The target was the molybdopterin synthase sulfur carrier subunit from an unclassified Porticoccaceae.

Target sequence: MIKLLFFGRLGDFAGDVAPQIEATEGLTPALVRESLAADYPALAAELSQPQVLVSLDQRIARWDQVISDGAELAFLPPVTGG

Starting nanobody, numbered sequentially along the chain: EVQLQASGGGLVQPGGSLRLSCAASGISFDFDFLSWYRQAPGKQREVVATIASNGRKFYQDSVEGRFTISRDMAKNTVYLQMNSLKPEDTAVYFCNALDDGPDYRDYWGQGTQVTVSS

All structures and outcomes described here were computed, and none was measured in an experiment.

The first variant carried L98D in CDR3, and predicted affinity fell sharply from that of the starting design. Leu98 had only grazed the target's Pro77 and Pro78, yet with aspartate the nanobody could not be placed reliably. A charge beside these nonpolar rings may have been costly to shield from water.

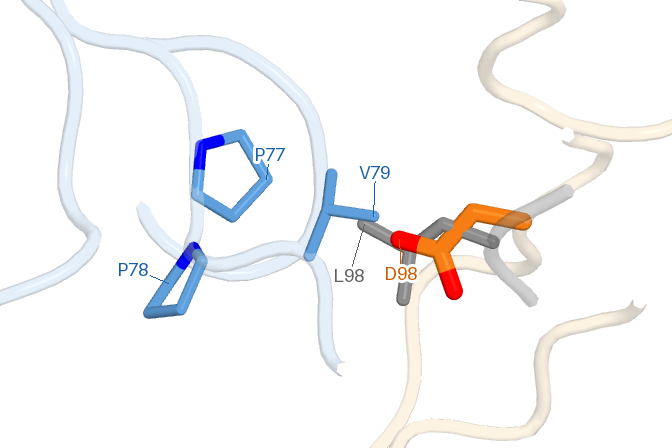
L98D, with the old side chain in gray, the new one in orange, and target Pro77, Pro78 and Val79 in blue. In every panel, a dashed line is a polar contact in that particular model; only those that persist from model to model count as bonds in the text.

With F58Y in CDR2, computed binding went down steeply. Tyrosine lay against target Phe7, Ser55, Gln58 and Leu76 just as phenylalanine had, although the binder's Phe33 lost touch with target Gly8. The contacts explained little; perhaps the added hydroxyl fitted poorly in this partly hydrophobic site.

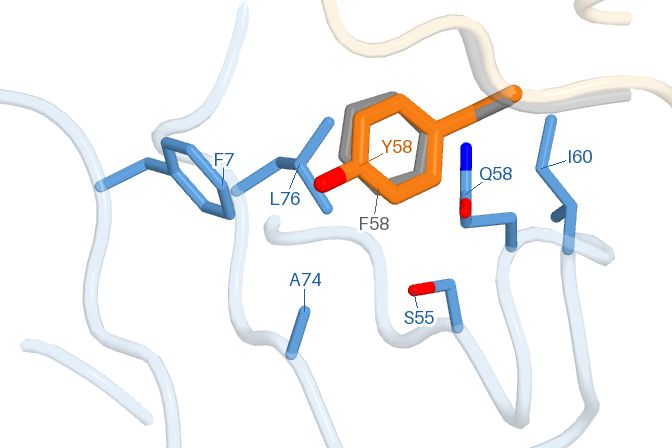
F58Y among target Phe7, Ser55, Gln58 and Leu76.

A52S + K57L + L98V was expected to be a much weaker binder. In CDR2, Ser52 still met target Phe7, and Leu57 kept the backbone hydrogen bond to target Gln58. In CDR3, Val98 brushed target Val79 instead of the prolines, Tyr104 stopped packing against target Pro78, and Asp100 gained packing with target Arg9. These small shifts did not single out a cause.

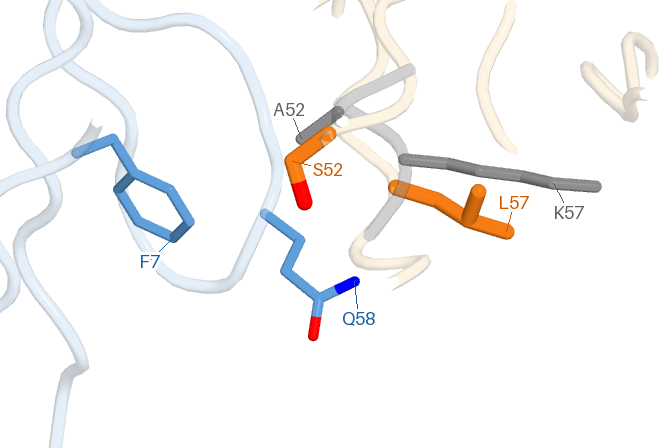
A52S + K57L beside target Phe7 and Gln58.

F31L + R56Y + L98F, spread over all three CDRs, was expected to reduce affinity greatly. No dependable binding arrangement emerged. Phe31 had made no steady contact, whereas Arg56 had formed a salt bridge with target Glu72 that tyrosine could not supply. That loss was one possible cause, and extra bulk at position 98 another.

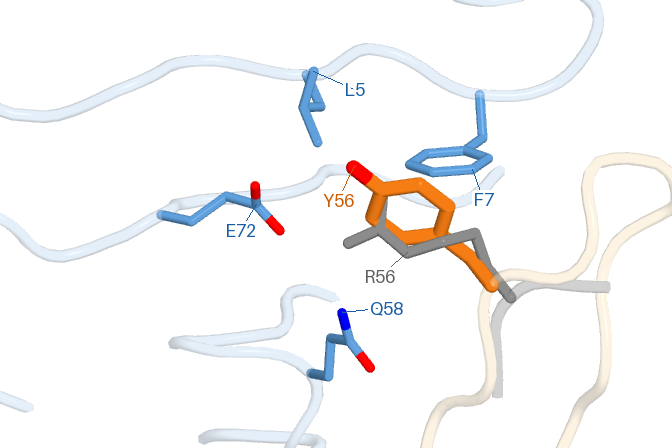
R56Y with target Leu5, Phe7, Gln58 and Glu72.

Next came Y104I + D106T in CDR3, for which predicted affinity fell a long way. Tyr104 had rested on target Arg9, Pro77, Pro78 and Thr80 and hydrogen-bonded to the Pro78 backbone, while Asp106 had bonded to both backbone and side chain of Thr80. The new complex was uncertain, possibly because the branched replacements could not reproduce these contacts.

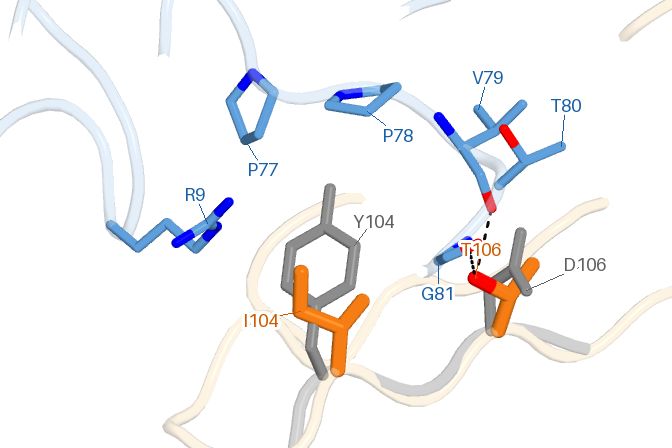
Y104I + D106T near target Arg9 and the stretch from Pro77 to Gly81.

R56F + K57S + D100Y sent computed binding far down, leaving no trustworthy placement on the target. The variant removed Arg56's charge opposite target Glu72, along with the CDR3 aspartate that had hydrogen-bonded to the backbone of target Arg9. Aromatic rings may have been poor replacements for these polar groups, but the effects were not separated.

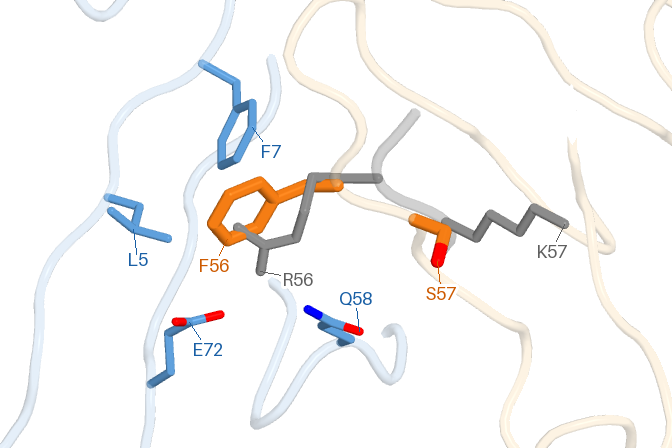
R56F + K57S facing target Phe7, Gln58 and Glu72.

The CDR2 variant R56L + K57L was expected to be a weaker binder. Leu56 still touched target Phe7 but gave up arginine's packing against target Gln58 and its salt bridge with Glu72. Leu57 preserved the main-chain hydrogen bond to Gln58, which pointed to position 56 as the likelier source of the loss.

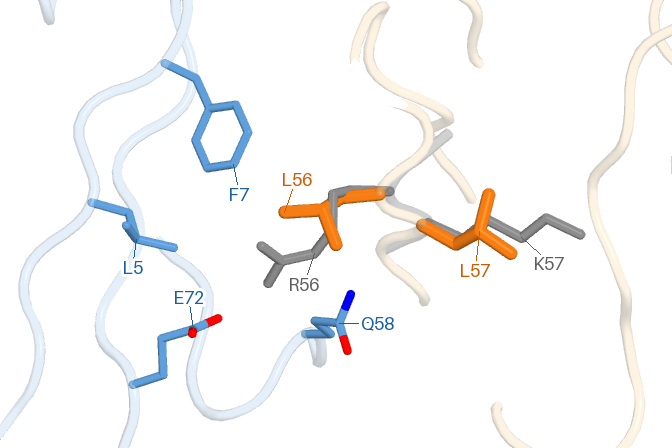
R56L + K57L alongside target Phe7, Gln58 and Glu72.

For L98V + D100K, predicted affinity stayed about level. Val98 skimmed target Val79, and Lys100 kept none of aspartate's contacts with target Gly8, Arg9 and Pro77. The binder's Tyr104 exchanged its Pro77 packing and Pro78 hydrogen bond for packing against Gly8 and a bond to target Asp12, which may have compensated. The starting design remained the running best.

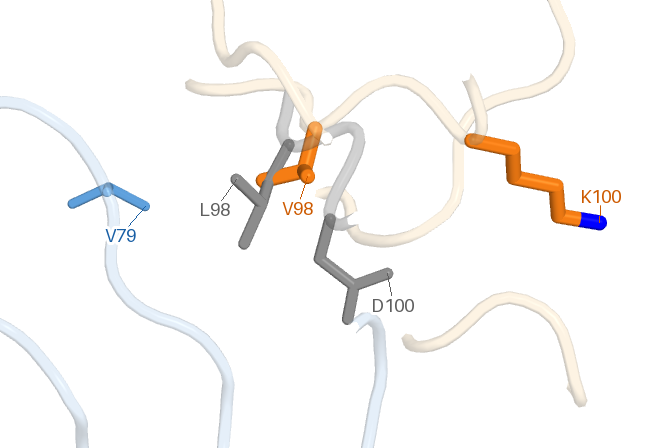
L98V + D100K near target Val79, with the old binder laid onto the new pose.

F58L, made alone, was expected to reduce affinity severely. Leucine retained contact with target Ser55, Gln58 and Leu76 but no longer reached Phe7, and the binder's Lys57 and Tyr59 lost their backbone hydrogen bonds to target Gln58. Taken with F58Y, this suggested that the site preferred an aromatic ring without a polar tip.

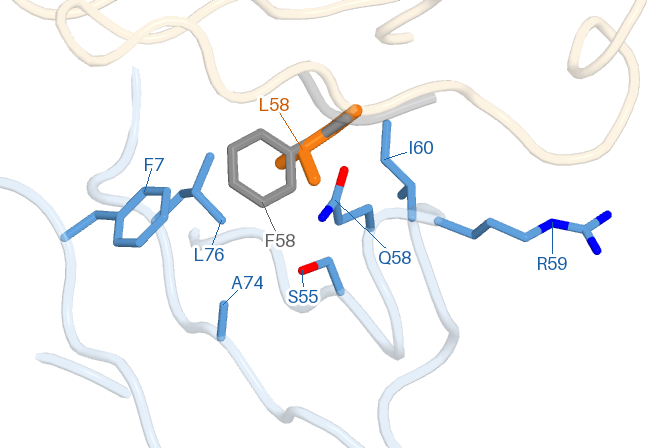
F58L surrounded by target Phe7, Ser55, Gln58 and Leu76.

With F33K + Y59M + D100Y, predicted affinity fell drastically, and the nanobody found no well-defined position. Phe33 in CDR1 had covered target Phe7, Gly8, Leu76 and Pro77, a nonpolar patch probably ill suited to lysine. Replacing Asp100, or Tyr59 in the backbone-paired part of CDR2, could also have contributed.

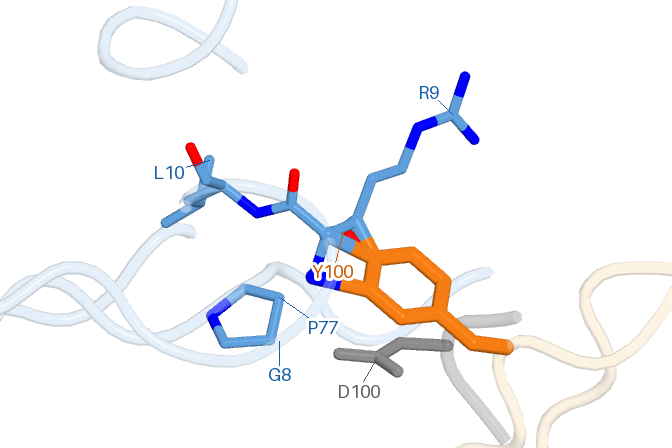
D100Y next to target Gly8, Arg9, Leu10 and Pro77.

With Y59W in CDR2, predicted affinity rose. Trp59 kept tyrosine's main-chain hydrogen bonds with target Gln58 and Ile60 and added packing against target Gln58 and Arg59. The broader indole ring presumably covered more of these long side chains without disturbing the backbone pairing. This variant became the running best.

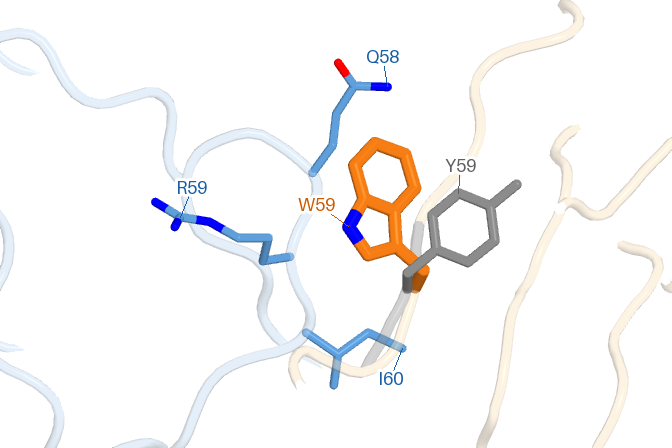
Y59W with target Gln58, Arg59 and Ile60.

W59Y + R105Y made computed binding go down. The return to tyrosine preserved the backbone bonds but removed the packing against target Gln58 and Arg59, which was probably enough to explain the decline. CDR3 position 105 had no lasting target contact as either residue. Trp59 was kept.

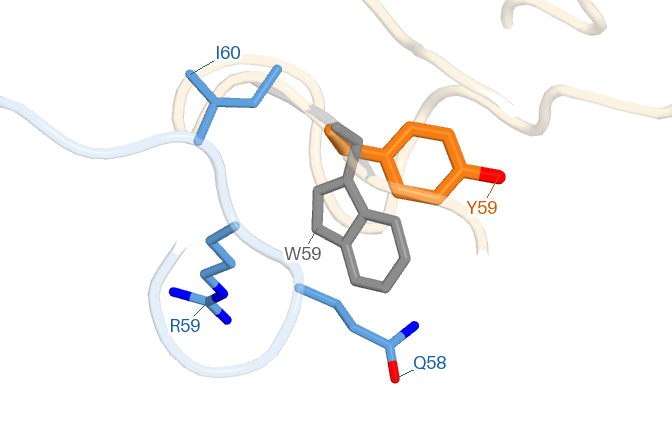
W59Y beside target Gln58, Arg59 and Ile60.

F58L + L98F was expected to be a far weaker binder than the running best. Phe58 had nestled among target Phe7, Ser55, Gln58 and Leu76, and Leu98 had leaned on target Pro77, but the new complex was too uncertain for contacts to be assigned. Losing the ring at 58 had already been costly alone and may have accounted for the drop.

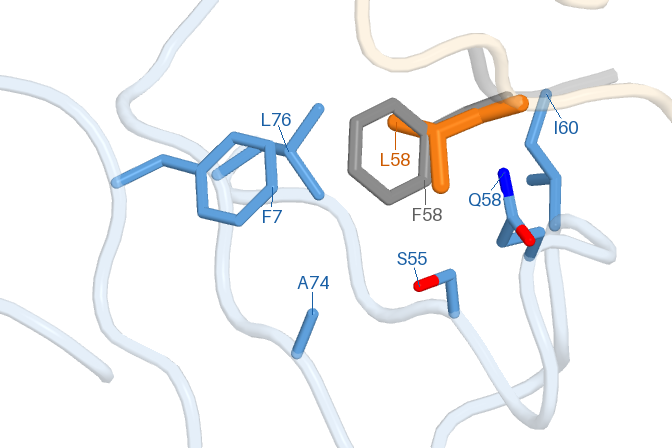
F58L near target Phe7, Ser55, Gln58 and Leu76.

T50V + A52V, both in CDR2, was expected to enhance affinity. Thr50 had lightly touched target Leu76, and Val50 brushed target Leu53 as well; Val52 sat against target Phe7, as alanine had. More hydrocarbon facing this hydrophobic surface plausibly helped, even though Arg56 stopped packing against target Gln58. Neither substitution was tested alone, and both entered the running best.

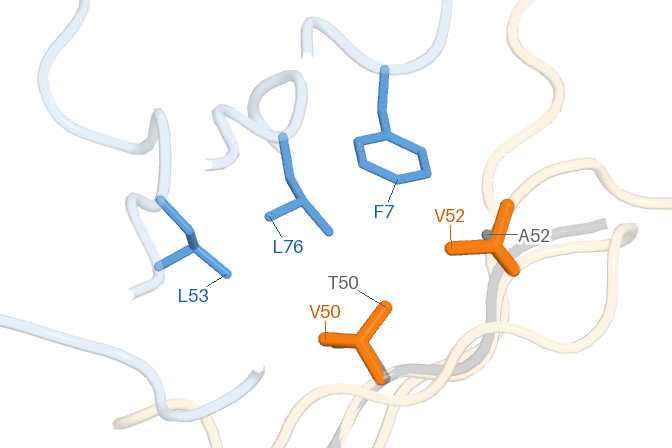
T50V + A52V opposite target Phe7, Leu53 and Leu76.

The variant K57T + D106T was expected to be a weaker binder than the running best. Thr57 maintained the backbone bond to target Gln58. Thr106, however, only grazed target Thr80, where aspartate had packed and hydrogen-bonded, so the missing carboxylate seemed the more likely cause.

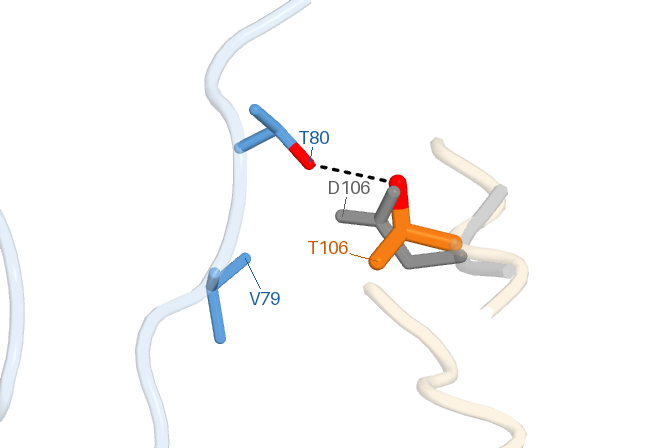
D106T by target Val79 and Thr80.

For D32V + N54G + P102D, one substitution in each CDR, computed binding went up. Asn54 had been in faint contact with target Phe7, and none of the new residues engaged the target steadily. Elsewhere, Arg56 traded target Phe7 for Gln58, Leu98 settled against target Pro77, and Phe33 lost target Leu76. The contacts gave no clear explanation, though altered loop shapes were a possibility. All three substitutions were carried forward.

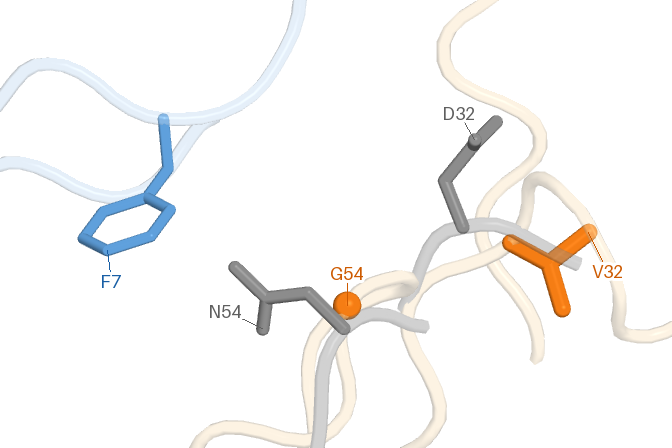
D32V + N54G shown with target Phe7.

R56K + L98M + D106N was expected to reduce affinity. Lys56 preserved the salt bridge with target Glu72, and Met98 stayed against target Pro77. Asn106 held the backbone of target Thr80 but lost the bond to its side chain and the packing against Val79. The binder's Tyr104 also switched its hydrogen bond from target Pro78 to Glu46, and Asp100 left target Gly8. A looser CDR3 grip may have been responsible.

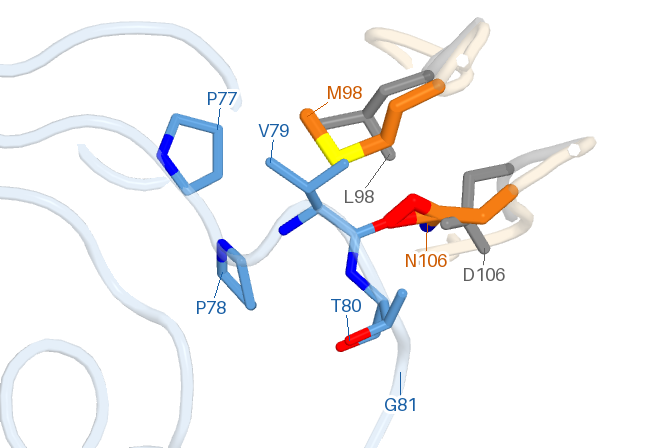
L98M + D106N along the target from Pro77 to Gly81.

With F33L + F58L, predicted affinity fell steeply. Leu33 kept target Pro77 but lost Phe7 and Gly8, while Leu58 lost target Phe7 and Ala74. Closer packing of Val50 against target Leu76 apparently could not replace the aromatic rings around Phe7. Since F58L alone had already been very costly, the share due to F33L remained unknown.

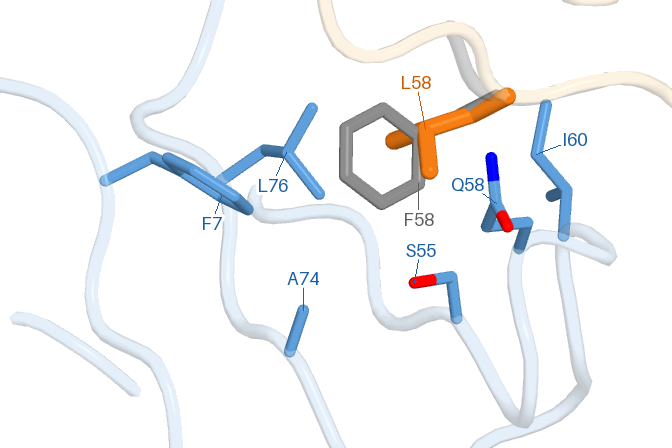
F58L amid target Phe7, Ser55, Gln58, Ala74 and Leu76.

The best design overall carried D32V + T50V + A52V + N54G + Y59W + P102D. It was expected to be a much stronger binder than the starting nanobody, and its interface was modelled with confidence.

Final sequence: EVQLQASGGGLVQPGGSLRLSCAASGISFDFVFLSWYRQAPGKQREVVAVIVSGGRKFWQDSVEGRFTISRDMAKNTVYLQMNSLKPEDTAVYFCNALDDGDDYRDYWGQGTQVTVSS

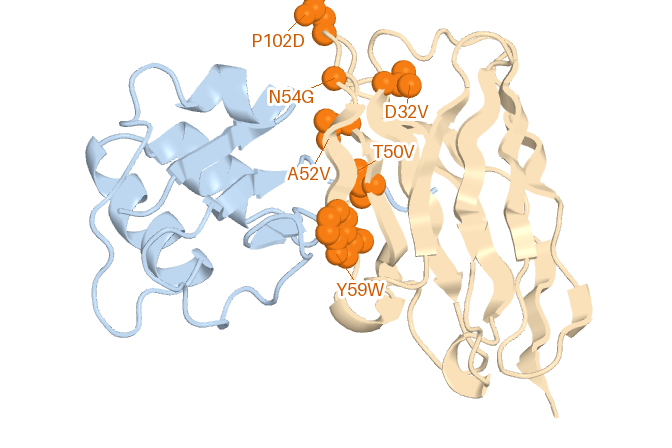
The final complex, with the target in pale blue, the binder in pale orange, and side chains that differ from the start as orange spheres.

Taken together, the predictions favored a binder that surrounded target Phe7 and its hydrophobic neighbors with nonpolar side chains: phenylalanine at 58 and probably at 33, supported by the valine pair at 50 and 52. They favored CDR2 backbone pairing with target Gln58 and Ile60, tryptophan at binder position 59, and apparently a positive charge at 56 opposite target Glu72. The target's C-terminal tail was held by the binder's Tyr104 and Asp106, with Leu98 against target Pro77, and Tyr37, Asn96 and Trp108 around target Val79. The binder's Val32, Gly54 and Asp102 helped as a group, seemingly indirectly.

The clearest things to avoid were tyrosine or leucine at binder position 58 and aspartate at 98. Variants that removed the charge at 56 or replaced Phe33, Tyr104 or Asp106 also had lower predicted affinity, although those substitutions were only ever tried alongside others.